# Minibinder design against the Pichia cyclin-dependent kinases regulatory subunit

The target was the cyclin-dependent kinases regulatory subunit from Pichia.

Target sequence: MQDLQQEQAQAQEQAKAQAQAQAQAQLQRHQQQHPSHYGASQVPRPKPLTPQERERIFAYRDKYYYSPRYADDDYEYRHVALPRDMLKIIPSDFFDESGTFKILLEDEWRSQLGITQSLGWVHYGCHAPEPHILLFRKPKN

Starting minibinder sequence: MSEFERIFRKLARGYSEEERRELKTNEGIYKLRFKLMKSPEEFERILKEDLKMIIEYYRRLRR

Predicted complex (target, then binder):
Amino acid sequence: MQDLQQEQAQAQEQAKAQAQAQAQAQLQRHQQQHPSHYGASQVPRPKPLTPQERERIFAYRDKYYYSPRYADDDYEYRHVALPRDMLKIIPSDFFDESGTFKILLEDEWRSQLGITQSLGWVHYGCHAPEPHILLFRKPKN
Amino acid sequence: MSEFERIFRKLARGYSEEERRELKTNEGIYKLRFKLMKSPEEFERILKEDLKMIIEYYRRLRR
Repeated sequence: MQDLQQEQAQAQEQAKAQAQAQAQAQLQRHQQQHPSHYGASQVPRPKPLTPQERERIFAYRDKYYYSPRYADDDYEYRHVALPRDMLKIIPSDFFDESGTFKILLEDEWRSQLGITQSLGWVHYGCHAPEPHILLFRKPKN
Repeated sequence: MSEFERIFRKLARGYSEEERRELKTNEGIYKLRFKLMKSPEEFERILKEDLKMIIEYYRRLRR
């Protein structure tokens, strides 16, 4: 029993370390592609969801609202609105001290929060009046 | 010029050119909502307050 619990704890620690390393690598690539004052590189990453947290969060996926696209000269944009009730169950380390989402890396919004959209979208901000809305953009060719 | 664009530009004039660029990233949400609102006057009141909140947020992100 003690050996099994120790092995499970070590596996969880290794999984957390792997997730942190993957997030660091993605953050480094993001900084190279987007040399701006985005906050993603300057904040601690949210911990990976536990299986129970993921199950509860993924139950909301059918209620996500994906806006039509809109554009300016440099970017295409879209926003994704999460159900407000979902904010109560997302772990607090996904949010900054003001209560709005941190700038999330692709794995964090795709794999952890279950937001499904094509490759190339970058979470770049929040809609401050409505913190359940995430703002995405991708460069035009 | 559409009625939405007139309202948005009117309210955005109170902000700097850099701030107006930041506000542009939120324009799409309000363009969609304008189509759903029944009262342009109520929409303008809401947008005015929301632009303040958006600008306060972006000012905090800058160092």

All structures and binding outcomes described here came from computational prediction, and none was measured.

## L32I

The starting design served as the initial reference. It could not be placed on the target with confidence, so L32, in the binder's second helix, had no identifiable partners. Replacing it with isoleucine was computed to be unfavorable. This variant had no dependable binding mode either. Isoleucine keeps the size and hydrophobicity of leucine but branches closer to the backbone, which suits a helix less well, though there were no contacts to support any particular explanation.

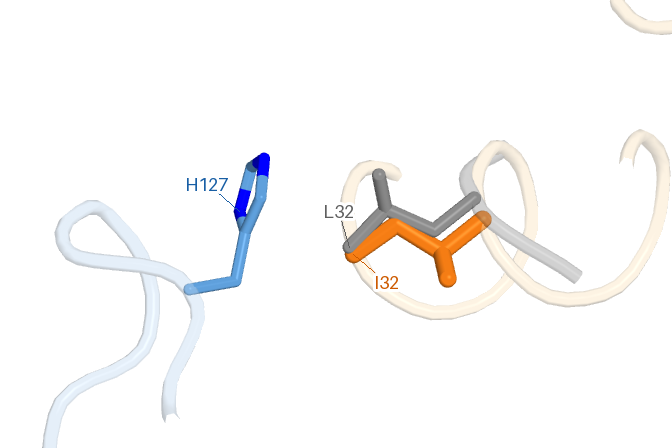
L32I with target H127, showing the old binder laid onto the new pose, with the old side chain in gray, the new one in orange and target residues in blue. Here and below, any dashes link polar atoms that lie close in one sampled model; the text follows the consensus of the predictions, so the two can differ.

## L32Q

The same leucine, with no known target contacts, was changed to glutamine, a polar residue of similar bulk. Predicted binding was weaker than for the reference. The binder's position remained uncertain, so the result could not be traced to any interaction at the interface.

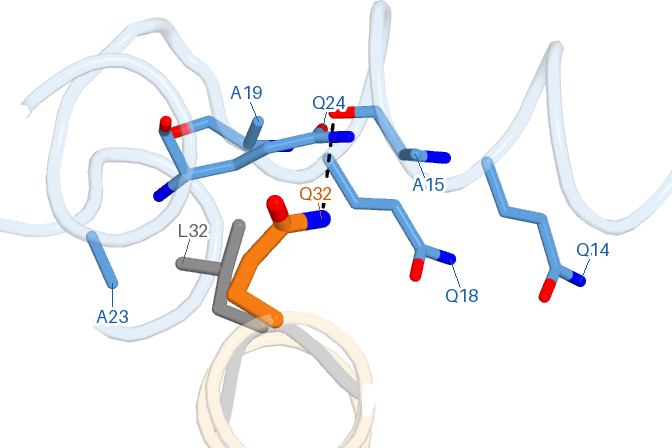
L32Q near target Q14, Q18 and Q24, with the old binder laid onto the new pose.

## R33E+I54V

This variant reversed the charge of R33 in the binder's helix 2 and shortened I54 in helix 3 by one carbon. Neither original residue had an established partner on the target. The pair was expected to hurt binding. No reliable complex emerged, and this variant alone could not show how much each mutation contributed.

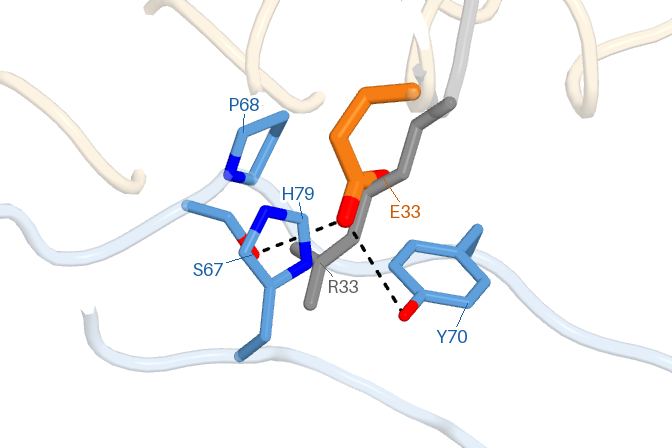
R33E near target S67, P68, Y70 and H79, with the old binder superposed on the new pose.

## I54L

Binder I54, whose contacts were undefined in the reference, was exchanged for its isomer leucine. The variant was expected to be a weaker binder. Only the shape of the side chain had changed, and with neither design convincingly docked, the structures offered no reason for the decline.

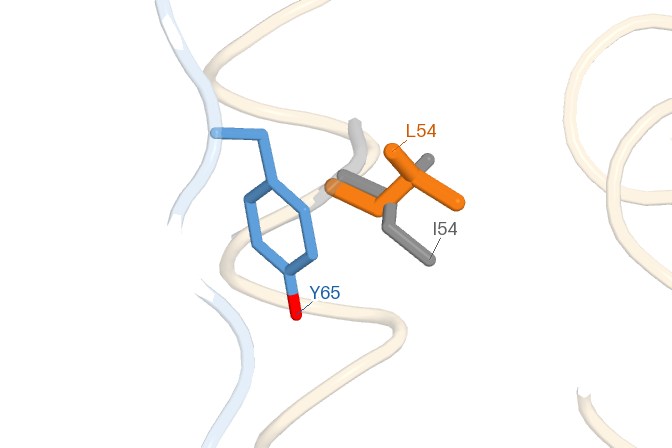
I54L and target Y65, with the old binder laid onto the new pose.

## R33E

Here the charge reversal at binder R33, which had no assignable contacts, was made on its own. It was computed to be unfavorable, and the placement of the binder stayed unresolved. Glutamate at this position was therefore enough to lower predicted binding without I54V. The starting design remained the reference.

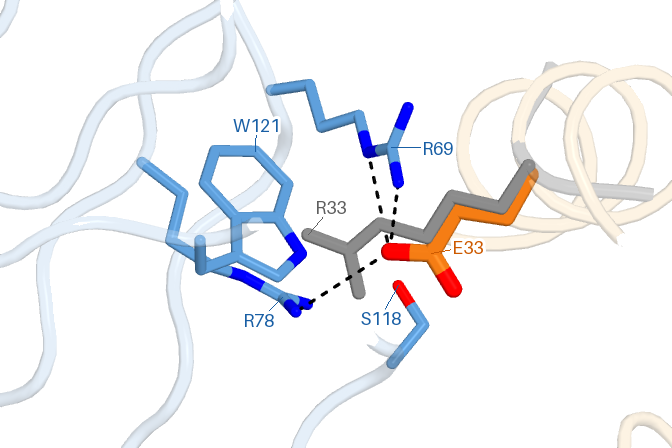
R33E near target R69, R78, S118 and W121, with the old binder overlaid on the new pose.

## R33K+Y57R

R33K kept the positive charge in helix 2 on a shorter side chain, while Y57R replaced an aromatic residue in helix 3 with a long, positively charged one. Neither R33 nor Y57 had defined contacts in the reference. Predicted binding was greatly improved, and the variant became the new reference.

The binder now had a well-defined position on the target. Its K33 formed a hydrogen bond to target H127 and a salt bridge with E130. Its R57 formed a salt bridge with target D96, hydrogen-bonded to S98 and T100, and lay against T100, C126 and A128. Each new side chain thus reached an acidic loop residue, and the two pairings plausibly fixed the binder's orientation. Arginine suits its site because it can donate several hydrogen bonds at its tip while its stem makes nonpolar contacts. The nearby target E130 might also explain why R33E fared poorly, although that variant's placement was unknown. Neither mutation was made alone, so the gain belonged to the pair.

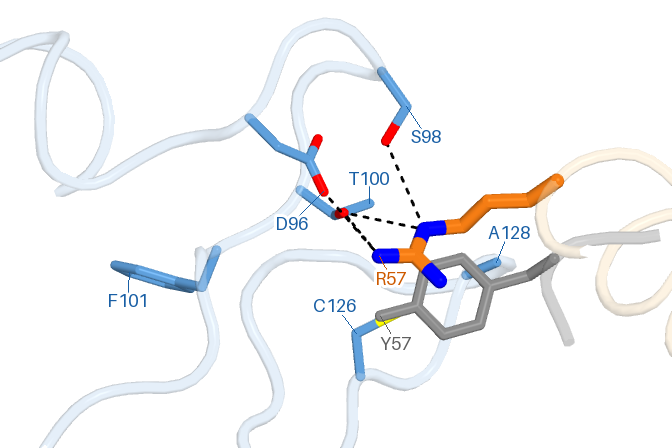
Y57R with target D96, S98, T100, F101, C126 and A128.

## D50W

In the reference carrying R33K+Y57R, binder D50 in helix 3 rested against target P129. It was replaced by tryptophan. Predicted binding was sharply reduced, and the complex could no longer be modelled reliably. Aromatic rings often stack well on proline, but this much larger side chain may not have fitted beside the target loop. Loss of the negative charge could also have mattered.

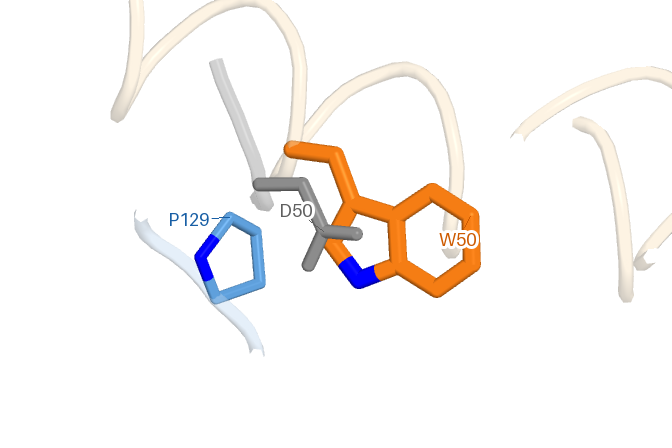
D50W beside target P129.

## M53D

Binder M53, one turn further along helix 3, touched target A128 and P129. Changing it to aspartate was expected to hurt considerably. The variant had no well-defined position on the target. Alanine and proline offer a nonpolar surface that a flexible methionine can cover, whereas a short, charged aspartate would probably leave it exposed and be costly to bury.

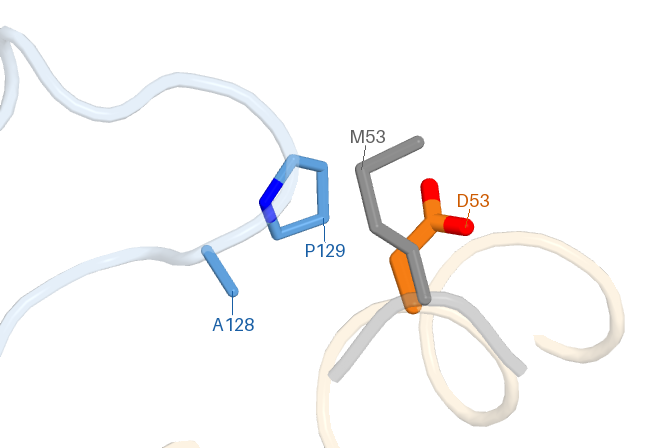
M53D beside target A128 and P129.

## N26D

Binder N26, in helix 2, made hydrogen bonds to the backbone of target C126 and to H127. Aspartate has almost the same shape but carries a carboxylate in place of the amide. The mutation was computed to be strongly unfavorable, leaving the binding mode uncertain. Asparagine can both donate and accept hydrogen bonds, while a charged aspartate side chain can only accept them. Losing the donor and bringing a charge into the interface were both likely causes.

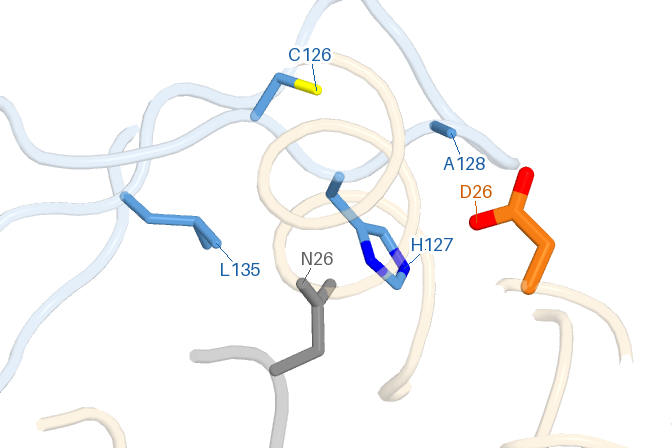
N26D with target C126, H127, A128 and L135, the variant laid onto the earlier design's pose.

## L32F

Binder L32 only grazed target S67, P68 and H79 in the reference. With phenylalanine in its place, the design was expected to be a much stronger binder. It became the reference, now carrying L32F along with R33K+Y57R.

F32 sat against target P68, Y70 and H79, a cluster of ring-shaped side chains. Elsewhere, binder I29 gained contact with target L135, and binder L61 with target S98. The larger, flat ring probably filled space that leucine had left open and helped the binder settle more closely. Isoleucine and glutamine offer no such ring, although they had been tried in the starting design and were not a direct comparison.

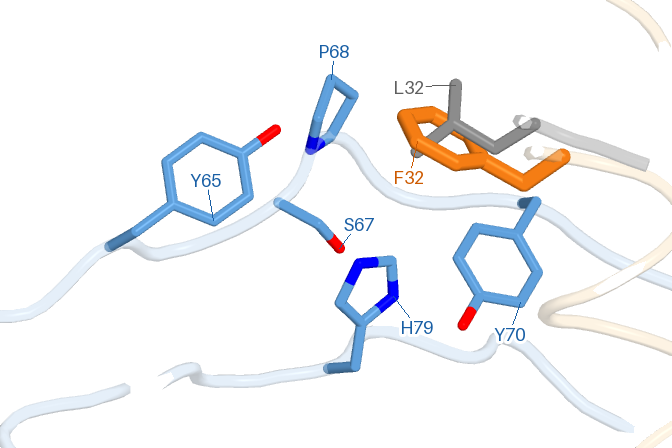
L32F with target Y65, S67, P68, Y70 and H79.

## N26L+I54L

Binder N26 lay against target H127 and hydrogen-bonded to both that residue and the C126 backbone, while binder I54 contacted target P129. Both were changed to leucine. Predicted binding was far weaker, and the binder lost its defined placement. A leucine side chain cannot make the hydrogen bonds of N26, which offered one likely reason. However, I54L had already been computed to be unfavorable in the starting design, so the loss could not be assigned to N26L alone.

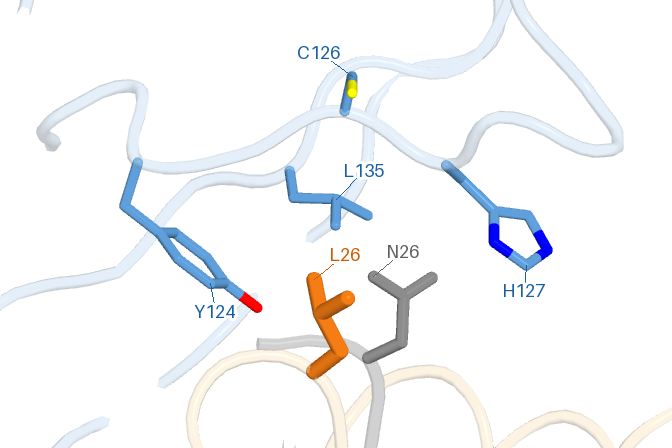
N26L with target Y124, C126, H127 and L135.

## N26R

The same asparagine, with its hydrogen bonds to the target's C126 backbone and H127, was replaced by the longer, positively charged arginine. This was computed to be highly unfavorable.

R26 nevertheless made hydrogen bonds to both partners and touched target H127 and L135. Binder M53 gained contact with target A128, while binder L61 lost contact with target S98. These changes did not readily explain so large a drop. Taken with the aspartate and leucine variants, the result suggested that the site preferred a compact, neutral amide, and that reaching the same partners was not sufficient.

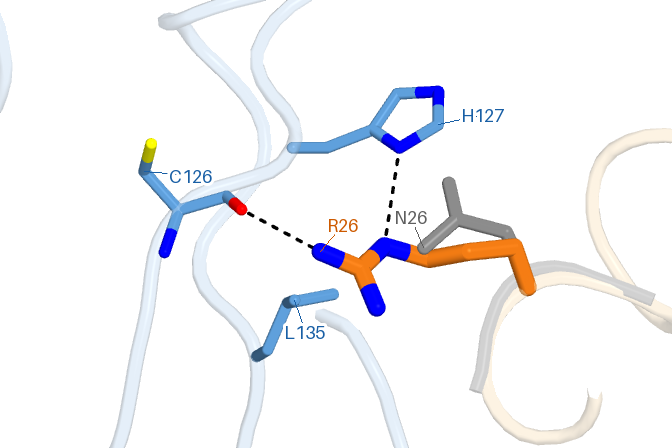
N26R with target C126, H127 and L135, the old binder laid onto the new pose.

## G28P

Binder G28, near the beginning of helix 2, made only marginal contact with target Y70. Substituting proline was expected to help, and the mutation joined R33K, Y57R and L32F in the reference.

P28 nestled against target Y70 and Y77, although binder I29 lost a contact with target I133. Proline disrupts the middle of a helix but is often well tolerated in the first turn. Here it probably stiffened a flexible stretch of backbone while presenting a compact ring to the two tyrosines.

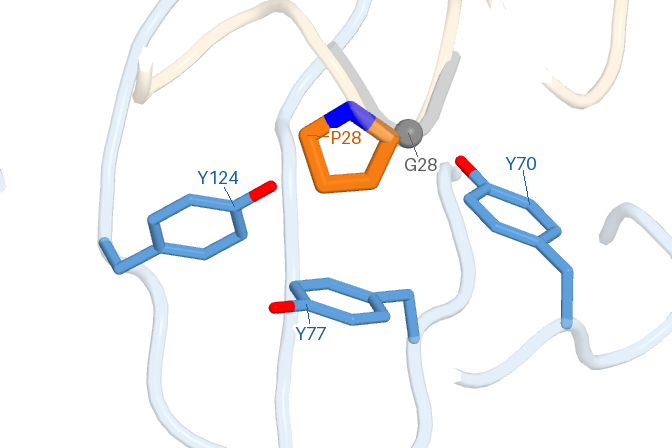
G28P with target Y70, Y77 and Y124.

## Y30Q

Binder Y30, in helix 2, leaned on target H127 and was mutated to glutamine. The resulting design was expected to be a far weaker binder, and its position on the target was no longer dependable. Glutamine is polar and flexible and lacks a broad aromatic face, so it probably could not replace the tyrosine's contact with the histidine. The ring may also have helped hold the binder's own helices together.

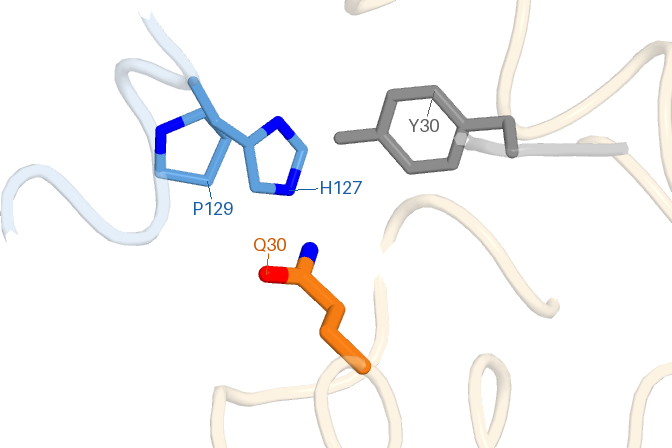
Y30Q with target H127 and P129, the variant superposed on the earlier design's pose.

## K33N

Binder K33 hydrogen-bonded to target H127 and formed a salt bridge with E130. Replacing it with asparagine greatly reduced predicted binding. No trustworthy complex was obtained. Asparagine can make hydrogen bonds, but it is uncharged and much shorter than lysine, so it could not keep the salt bridge and probably fell short of the target loop.

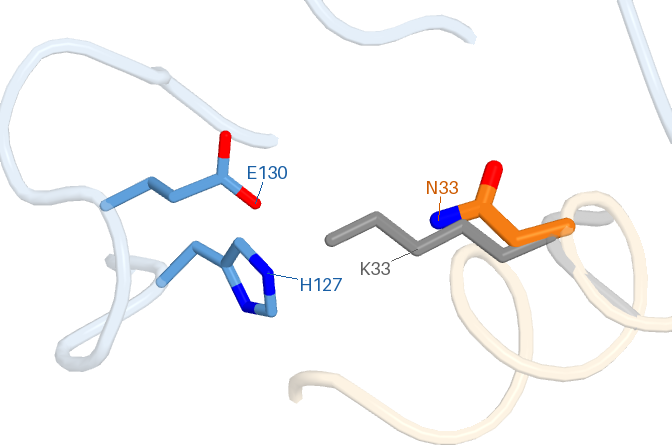
K33N with target H127 and E130, the variant laid onto the earlier design's pose.

## P28L

Binder P28, which lay against target Y70 and Y77, was changed to leucine. Predicted binding was much weaker. L28 still touched both tyrosines, so the contacts did not account for the result. Since proline was favored over both the smaller glycine and the larger leucine, its advantage probably lay in its ring shape or its restraint of the backbone more than in added nonpolar surface.

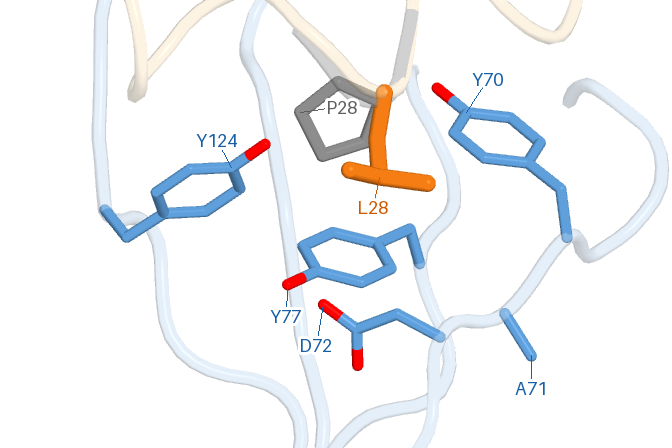
P28L with target Y70, A71, D72, Y77 and Y124, the old binder overlaid on the new pose.

## K33T

Binder K33, the partner of target H127 and E130, was replaced by threonine. The mutation was expected to hurt badly, and the binder could not be positioned with confidence. Like asparagine, threonine is short and neutral, and its branching also suits a helix less well. Both results pointed to a need for reach and positive charge here. Those properties may not be the whole story, since the starting design had arginine at this position, though alongside Y57.

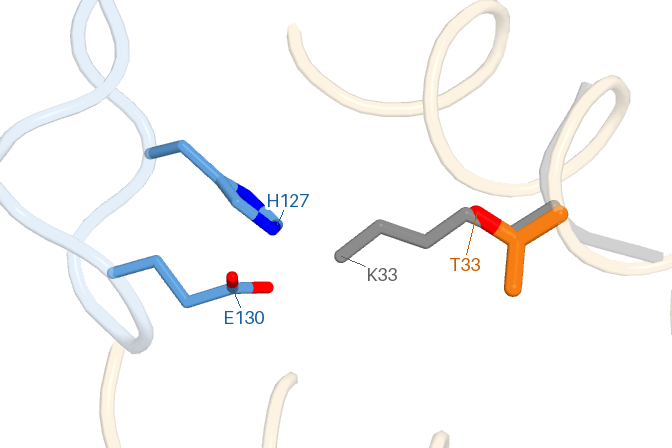
K33T with target H127 and E130, the variant superposed on the earlier design's pose.

## The best design

The best design overall carried G28P+L32F+R33K+Y57R. Its predicted binding was far stronger than that of the starting design, and its interface was modelled with confidence.

Final sequence: MSEFERIFRKLARGYSEEERRELKTNEPIYKFKFKLMKSPEEFERILKEDLKMIIERYRRLRR

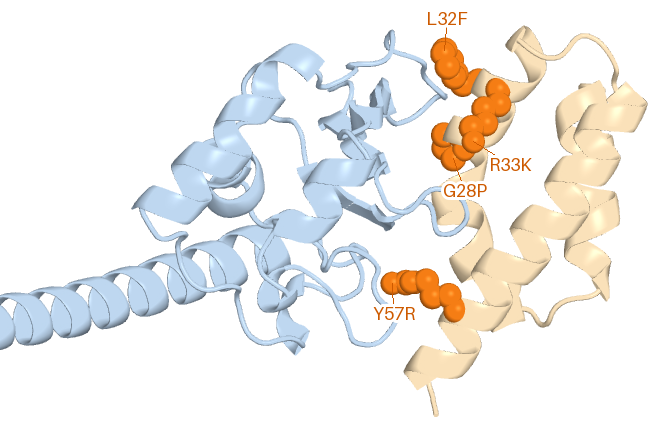
The whole final complex, with the target in pale blue, the binder in pale orange and the side chains that differ from the start as orange spheres.

## What the predictions favored

The predictions favored a binder that used helices 2 and 3 to surround the target segment from C126 to E130. Target H127 was central, contacted by binder N26, I29, Y30 and K33. The preferred side chains there were a small neutral amide at 26, an aromatic ring at 30 and a lysine at 33 that also reached target E130. Binder D50, M53 and I54 covered target P129, with nonpolar residues at the latter two positions.

On one flank, target P68, Y70, Y77 and H79 were best matched by rings, with proline at binder position 28 and phenylalanine at 32. On the other, binder R57 supplied a long, positive hydrogen-bond donor for target D96, S98 and T100, though its benefit was seen only together with K33. Binder T25 contacted target Y124, I29 also reached H79 and L135, and L61 lay along the target's D96 to S98 loop, but these three positions were never varied.

The predictions argued against a charge of either sign at binder position 26, glycine or leucine at 28, glutamine at 30, short or acidic residues at 33, a bulky tryptophan at 50 and aspartate at 53. At 26 and 28, side chains that kept the same target partners still gave much weaker predicted binding, so shape and rigidity appeared to matter as well as contact.